# Fitting a nanobody to a charged face of xylulose kinase

How does a binder grip a surface where small nonpolar patches lie among acids and lysines? Covering the patches sheds water, but any charge buried along the way needs a partner. That is the problem at this largely helical site on xylulose kinase from Spirochaetota.

Target sequence: MNCTVASEQIRMLFGMSIEDMNYSAAMAPIGAEGIVVLPFFNGERIPNLPQGKAGILGGTATNFSKENIARAAMEAAIFGMRIGLESFKRLGFPACEIRLTGGGAKSALWREIAANVTGLPVHVPKEEEAAALGAALQALWCYECIQRSRPVEIETIVDKHVNFDEGSNVEPEKLKVMKYEAAYAEYEKYLGALTPLYR

Starting nanobody: QVQLQESGGGLVQAGGSLRLSCAASRSISDFNEMNWYRQPPGMQRELVATISRNDNTDYADSVKGRFTISRDRARNTVYLQMNSLKPEDTGVYYCNAESYDYGAEYKDNYWGQGTQVTVSS

The predicted pose of the binder on its target:
């Protein structure tokens, strides 16, 4: 999933720095006062919409603001993640937490949206260690598999050697999760209504 | 450097009303959200009511229709009007304010000391 494409397109449209984009989104409430962004600037794999196009929907004379559109663009990224998580759940692989890395993991707003849209706790590996440890952990995993003559779960290796930034952890908040259930339903409604147009 | 001071708690009979106040030491227009939480005896703290900087409000199901959050920007004060109180509403009520820094990399949380609300049957 490409979490930054829609927010980058909106950021460039309004001529904002990354910091301005994040701050503008933070000024808007959960659900962006009914603005919905469909983030398919480059199509989408989940749901499978290779011909998908972006859209800004639900605008009225009173809610069509930079802040609400910026917020909706960030929320759309996480709504897309949630669609994927629910697909994995239907296949028997329910998630119990979200692990964020990269630039989005530095943003308290992104972490809070992720936790409250998905209803799952969000954890952030320390960025420096995550980037530095990637190749080393994979090599250790290969070594362990060879030494034991059997597969070793990569999660076991990661849990032993990855440090987490406990101060960046975010727990979902019940009332905010409920607000995002309503916003997610609106997102799905617009997605369903527009999907026939992307064929 | 932000102080939140709650007042208005006390003992009230079931069916009664109380109005909680939360005075802030700086402009409440600076906050992204202001919230009321409560902690019932022996239980976890729970979010009860929220008001965004755009005056959007939300309430926990257990208090919806009975509680109203509002604010007075001129007085830097947020209120919780609590009507039709039930013994289940007993607990320590906390005022909370949240603000994002520029760039939204950090979110600051400010808490008051709490005010006790006791609803007798």
């Amino acid at each position: 999933m490409n979490c930054t494409v829609a927010s980058e397109q909106i950021r460039m449209l309004f001529g904002m720095s990354i910091e301005d984009m994040n701050y503008s989104a933070a000024m808007a409430p959960i659900g962006a006062e009914g603005i919905v962004v469909l983030p398919f600037f480059n199509g989408e794999r989940i749901p499978n919409l290779p011909q998908g196009k972006a859209g800004i929907l639900g605008g009225t004379a009173t809610n069509f603001s930079k802040e609400n559109i910026a917020r909706a663009a960030m929320e759309a990224a996480i709504f897309g993640m949630r669609i994927g998580l629910e697909s994995f759940k239907r296949l028997g692989f329910p998630a119990c937490e979200i692990r964020l890395t990269g630039g989005g993991a530095k943003s308290a707003l992104w972490r809070e949206i992720a936790a409250n849209v998905t209803g799952l706790p969000v954890h952030v590996p320390k960025e420096e260690e995550a980037a530095a440890l990637g190749a080393a952990l994979q090599a250790l995993w290969c070594y362990e598999c060879i030494q034991r003559s059997r597969p070793v779960e990569i999660e076991t290796i990661v849990d032993k050697h990855v440090n987490f930034d406990e101060g960046s952890n975010v727990e979902p908040e019940k009332l905010k999760v409920m607000k995002y259930e309503a916003a997610y339903a609106e997102y799905e409604k617009y997605l369903g209504a527009l999907t026939p147009l992307y064929r | 450097q932000v102080q939140l001071q709650e007042s208005g708690g006390g003992l009230v009979q079931a069916g009664g009303s109380l109005r909680l106040s939360c005075a802030a030491s700086r402009s409440i227009s600076d906050f992204n959200e202001m919230n009321w939480y409560r902690q019932p005896p022996g239980m976890q703290r729970e979010l009860v009511a929220t008001i965004s900087r755009n005056d959007n409000t939300d309430y926990a199901d257990s208090v919806k229709g009975r509680f109203t959050i509002s604010r007075d920007r001129a007085r830097n004060t947020v209120y919780l009007q609590m009507n039709s109180l039930k013994p289940e509403d007993t607990g320590v009520y906390y005022c909370n304010a949240e603000s994002y820094d520029y760039g939204a990399e950090y979110k600051d949380n400010y808490w008051g000391q709490g005010t006790q609300v006791t609803v007798s049957s």

Nothing here is measured: structures and binding changes alike are model predictions. Numbering is sequential along each chain, with no antibody scheme, and every edit is to the binder.

## The CDR loops along the Glu19–Met27 helix

Round 1 makes Asn32Leu and Tyr106Phe. Asn32 hydrogen-bonds to the backbone of target Ala26, while Tyr106 only grazes target Ala108. After these edits, predicted affinity is lower. Leu32 rests on target Met27, Phe106 stays peripheral, and binder Asn54 gains a hydrogen bond to target Glu33. Losing the backbone bond may be the cost, though neither edit is isolated.

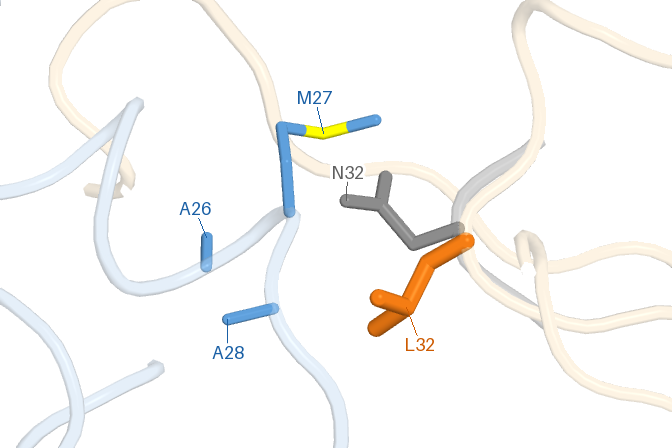
Asn32Leu beside target Ala26, Met27 and Ala28, with the old side chain gray, the new one orange and the target blue. Dashes in these pictures mark polar contacts in a single prediction; the text counts only contacts that most of the models share.

Round 2 pairs Tyr59Leu with Tyr102Lys. Tyr59 brushes target Leu175; Tyr102 lies against target Glu19, Asp20 and Tyr23, hydrogen-bonding to Asp20. This variant is predicted to bind about as tightly as the best design so far, and is not kept. Leu59 remains marginal and Lys102 touches only Glu19. A positive charge near these acids may offset the lost ring.

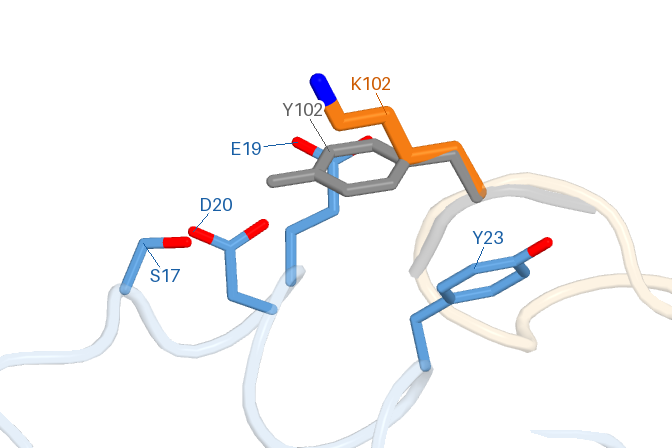
Tyr102Lys with target Ser17, Glu19, Asp20 and Tyr23.

Round 3 tries Arg53Trp, where the arginine leans on target Met27. With tryptophan in place, the binder is expected to hold more loosely. The ring still meets Met27, and binder Asn54 again reaches target Glu33, so the contacts do not explain the decline.

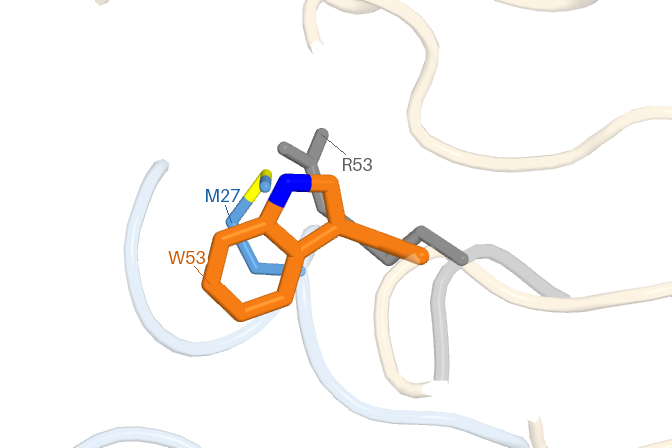
Arg53Trp beside target Met27.

## CDR3 and CDR2 around Ala108 and Pro29

Round 4 makes Glu105Gly, at a residue whose backbone hydrogen-bonds to that of target Ala108. Versus the best design so far, it is predicted to bind far worse. No reliable bound arrangement emerges. Glycine could make the same bond, so its flexibility may be unsettling the loop.

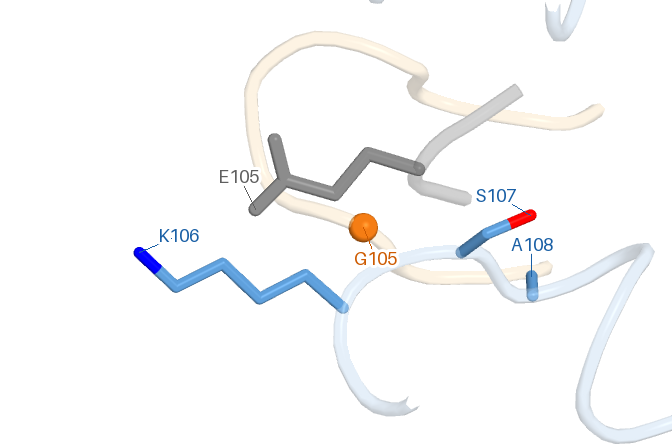
Glu105Gly with target Lys106, Ser107 and Ala108.

Round 5 combines Arg53Ile and Glu98Leu. Arg53 contacts target Met27, and Glu98 forms a salt bridge with target Lys176. After both edits, computed affinity is much lower, and the model cannot place the binder with confidence. Removing a charge partner for Lys176 could contribute, as could losing the arginine.

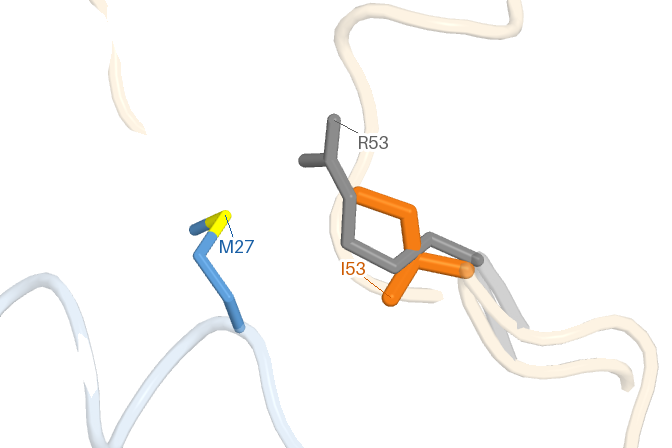
Arg53Ile laid onto the earlier design's pose, beside target Met27.

Round 6 makes Ser99Lys and Asn109Arg, at CDR3 positions with no lasting target contact. This variant is predicted to bind more tightly and becomes the best design so far. Neither new side chain settles on the target, but binder Asp61 now meets target Met178, while the bridge from binder Glu98 to target Lys176 drops out. Loop shape or attraction to nearby acids may be responsible.

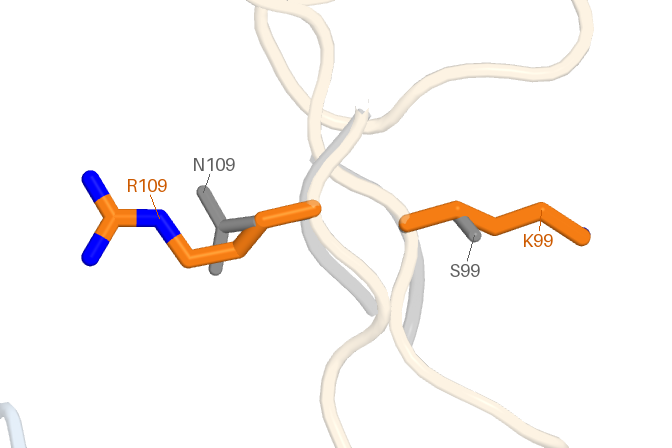
Ser99Lys and Asn109Arg, with no target residue close enough to draw.

Round 7 tries Asp101Pro, where the aspartate only skims target Tyr23. With proline in place, modelled binding is tighter, and the edit is carried forward. Pro101 is equally peripheral, but the loop's contacts shift. Binder Gly103 and Ala104 release target Asn22, and Ala104 also releases target Ser107. Binder Tyr106 hydrogen-bonds to target Asp165, and binder Glu105 makes a backbone hydrogen bond with target Arg111, though its charge now lies near Asp165. Proline plausibly stiffens the loop in a useful shape, and it also removes an acid.

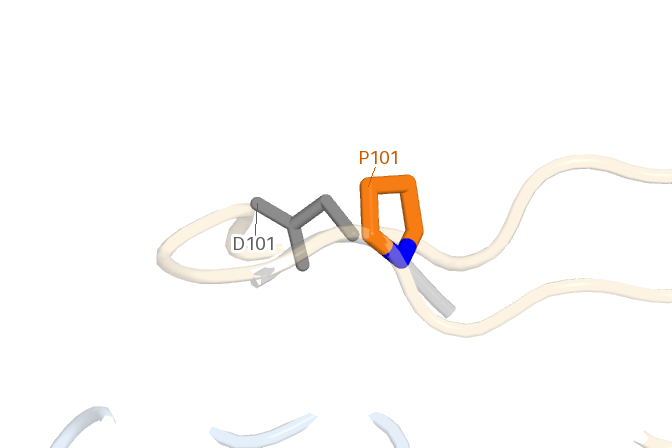
Asp101Pro, with no target residue close enough to draw.

Round 8 pairs Asn56Val with Ala104Ser. Asn56 sits on target Pro29, and Ala104 grazes target Lys106. Versus the best design so far, the pair is predicted to bind better, and both are kept. Val56 stays on Pro29, Ser104 remains marginal, and binder Asn54 hydrogen-bonds to target Glu33. Binder Tyr106 and Lys107 lose packing against target Ser168 and Glu112, respectively. Valine may suit the nonpolar proline ring, though serine could share the credit.

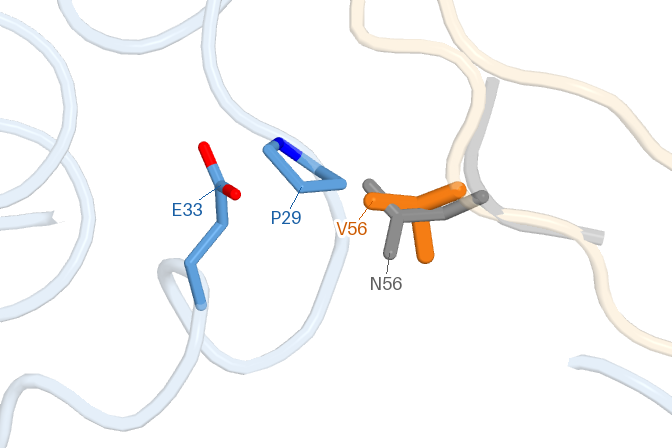
Asn56Val with target Pro29 and Glu33.

## The Ala26–Leu109 patch and its flanks

Round 9 makes Arg53Val and Tyr100Lys. Arg53 touches target Met27, while Tyr100 nestles among target Ala26, Ala108, Leu109 and Glu112. After these edits, predicted affinity is far lower, with no dependable docked structure. Lysine probably covers this mostly nonpolar patch poorly, but the valine may also matter.

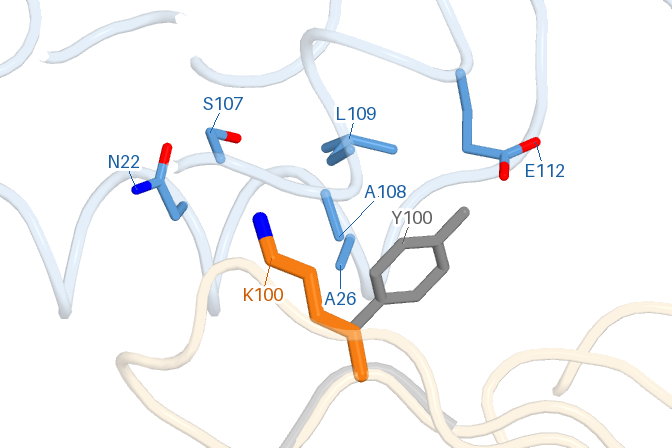
Tyr100Lys laid onto the earlier design's pose, near target Ala26, Ala108, Leu109 and Glu112.

Round 10 combines Asn32Glu and Tyr106Trp. Asn32 bonds to the backbone of target Ala26; Tyr106 bonds to target Asp165 and lies on target Gly167. This variant is expected to bind much less tightly than the best design so far. Glu32 contacts target Ala26 and Met27, and Trp106 covers target Gly167 and Ser168, but both hydrogen bonds vanish. Packing apparently cannot replace them.

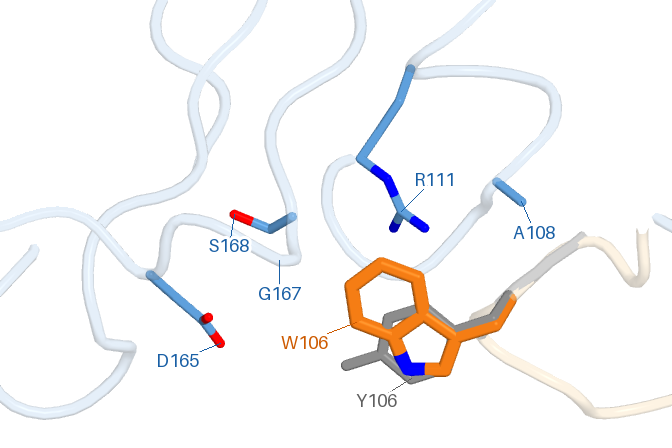
Tyr106Trp with target Arg111, Asp165, Gly167 and Ser168.

Round 11 makes Asn54Asp and Tyr102Asn. Asn54 hydrogen-bonds to target Glu33, and Tyr102 spans target Glu19, Asp20 and Tyr23. With both edits in place, modelled binding is far looser. Asn102 keeps the bond to Asp20, but Asp54 loses Glu33 and binder Val56 leaves target Pro29. Binder Tyr37 and Arg109 newly engage target Glu173. Repulsion between Asp54 and target Glu33 may displace CDR2.

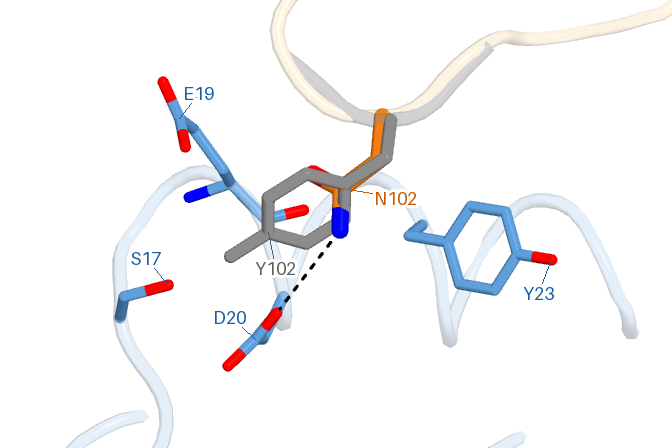
Tyr102Asn with target Ser17, Glu19, Asp20 and Tyr23.

Round 12 pairs Ser52Ala, which just reaches target Pro29, with Tyr100Arg, on the patch around target Ala26 and Leu109. Versus the best design so far, the pair is predicted to bind far worse, and its placement is uncertain. A cation again seems a poor substitute for the ring despite nearby target Glu112, although Ser52Ala is not cleared.

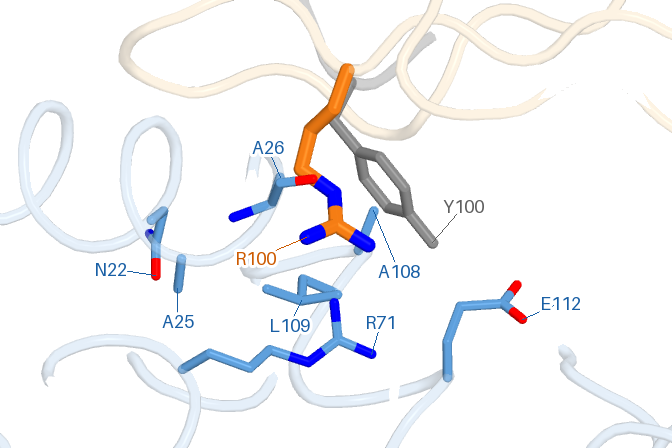
Tyr100Arg laid onto the earlier design's pose, near target Ala26, Ala108, Leu109 and Glu112.

## The acidic margins near Asp165 and Asp20

Round 13 makes Val56Tyr and Tyr106Glu. Val56 covers target Pro29, and Tyr106 engages target Asp165 and Gly167. After these edits, computed affinity is much lower, and no convincing complex forms. Glutamate would face another acid, and tyrosine may crowd Pro29.

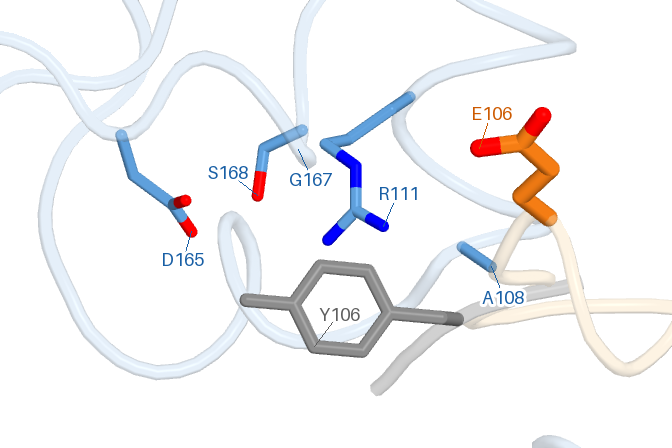
Tyr106Glu laid onto the earlier design's pose, near target Arg111, Asp165 and Gly167.

Round 14 combines Tyr106Thr and Lys107Ile. Tyr106 bonds to target Asp165; Lys107 forms a salt bridge with target Glu112 but lies near the like-charged target Lys176. This variant is predicted to bind less tightly than the best design so far. Thr106 only brushes target Ala108 and Arg111, while Ile107 rests on Ala108 and Glu112. Binder Arg109 takes over the salt bridge, and binder Leu47 gains a backbone hydrogen bond with target Glu173. Threonine is probably too short to reach Asp165.

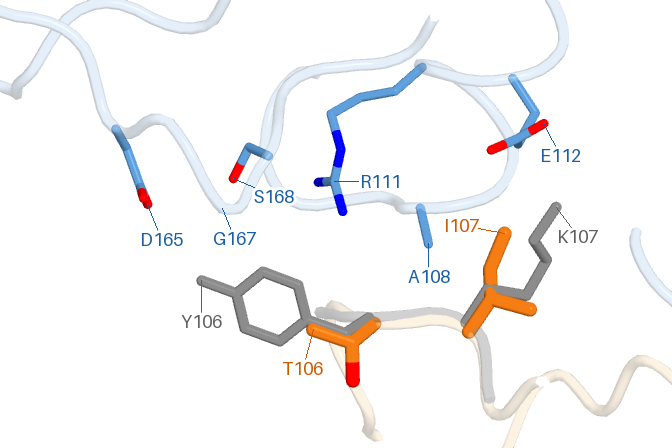
Tyr106Thr and Lys107Ile with target Ala108, Arg111, Glu112 and Asp165.

Round 15 tries Tyr102Ile, where the ring meets target Glu19, Asp20 and Tyr23. With isoleucine in place, the binder is expected to hold more loosely. Only the Tyr23 contact survives. Given the earlier tolerance of lysine, this acidic spot seems to prefer a long side chain with a polar tip.

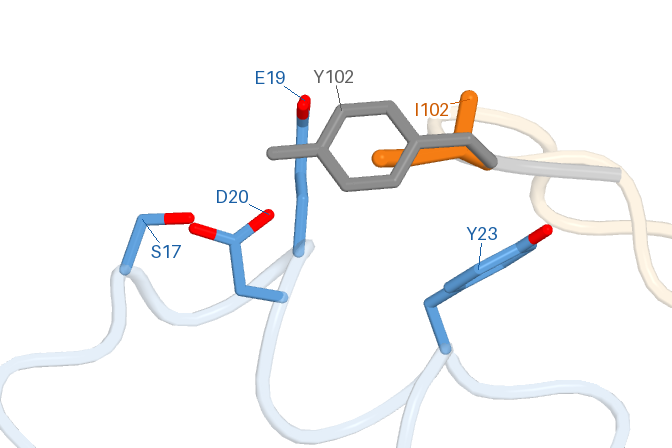
Tyr102Ile with target Ser17, Glu19, Asp20 and Tyr23.

Round 16 pairs Tyr102Phe, at the hydrogen bond to target Asp20, with Gly103Pro, where glycine grazes target Glu19. Versus the best design so far, predicted binding is far worse, with no trustworthy pose. Phenylalanine lacks the hydroxyl, and proline may forbid a turn that glycine allows.

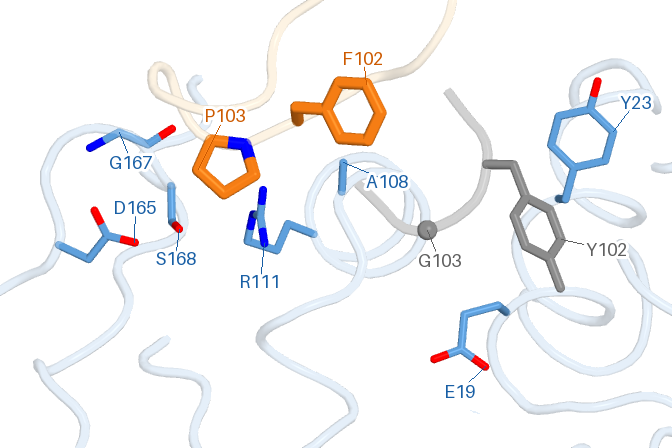
Tyr102Phe and Gly103Pro laid onto the earlier design's pose, with target Glu19, Tyr23, Ala108 and Asp165.

Round 17 makes Tyr100Trp and Ser104Arg. Tyr100 touches target Ala26, Ala108, Leu109 and Glu112, and Ser104 skims target Lys106. After these edits, predicted affinity is far lower. Trp100 loses Ala108, and Arg104 finds no steady partner. Binder Tyr37 engages target Glu173, while binder Glu98 comes close to the like-charged target Glu112. The larger ring may fit poorly, or arginine may be repelled by Lys106.

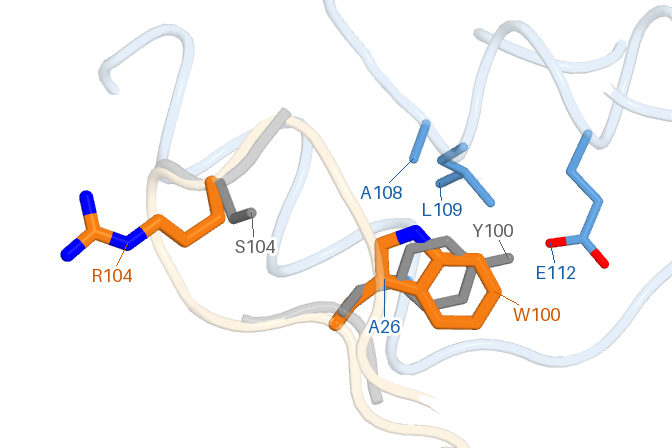
Tyr100Trp and Ser104Arg with target Ala26, Ala108, Leu109 and Glu112.

## The whole interface

The overall best is the round 8 design, carrying Asn56Val, Ser99Lys, Asp101Pro, Ala104Ser and Asn109Arg. It is predicted to bind far better than the start, with a confidently modelled interface that again includes the bridge from binder Glu98 to target Lys176.

Final nanobody: QVQLQESGGGLVQAGGSLRLSCAASRSISDFNEMNWYRQPPGMQRELVATISRNDVTDYADSVKGRFTISRDRARNTVYLQMNSLKPEDTGVYYCNAEKYPYGSEYKDRYWGQGTQVTVSS

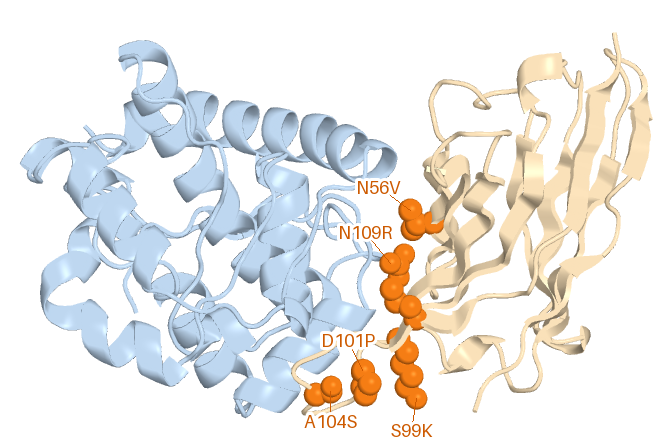
The final complex, with the target pale blue, the binder pale orange and side chains that differ from the start as orange spheres.

The predictions favor a binder with tyrosine at 100 over target Ala26, Ala108 and Leu109, and tyrosines at 102 and 106 offering hydroxyls to target Asp20 and Asp165. They favor asparagines at 32 and 54 for the target's Ala26 backbone and Glu33, arginine at 53 against target Met27, and compact valine at 56 on target Pro29. Much of this evidence comes from paired edits, so individual preferences are tentative.

The favored design also matches charges. Binder Glu33 and Glu98 meet target Lys176, binder Asp58 meets target Lys179, and binder Lys107 meets target Glu112, while framework Leu47 covers target Leu175. Behind these contacts, the predictions favor proline at 101 and the basic pair at 99 and 109, although none grips the target directly. They disfavor glycine at 105, charge or extra bulk at 100, new acids facing target Glu33 or Asp165, and trading hydrogen bonds for nonpolar contact alone.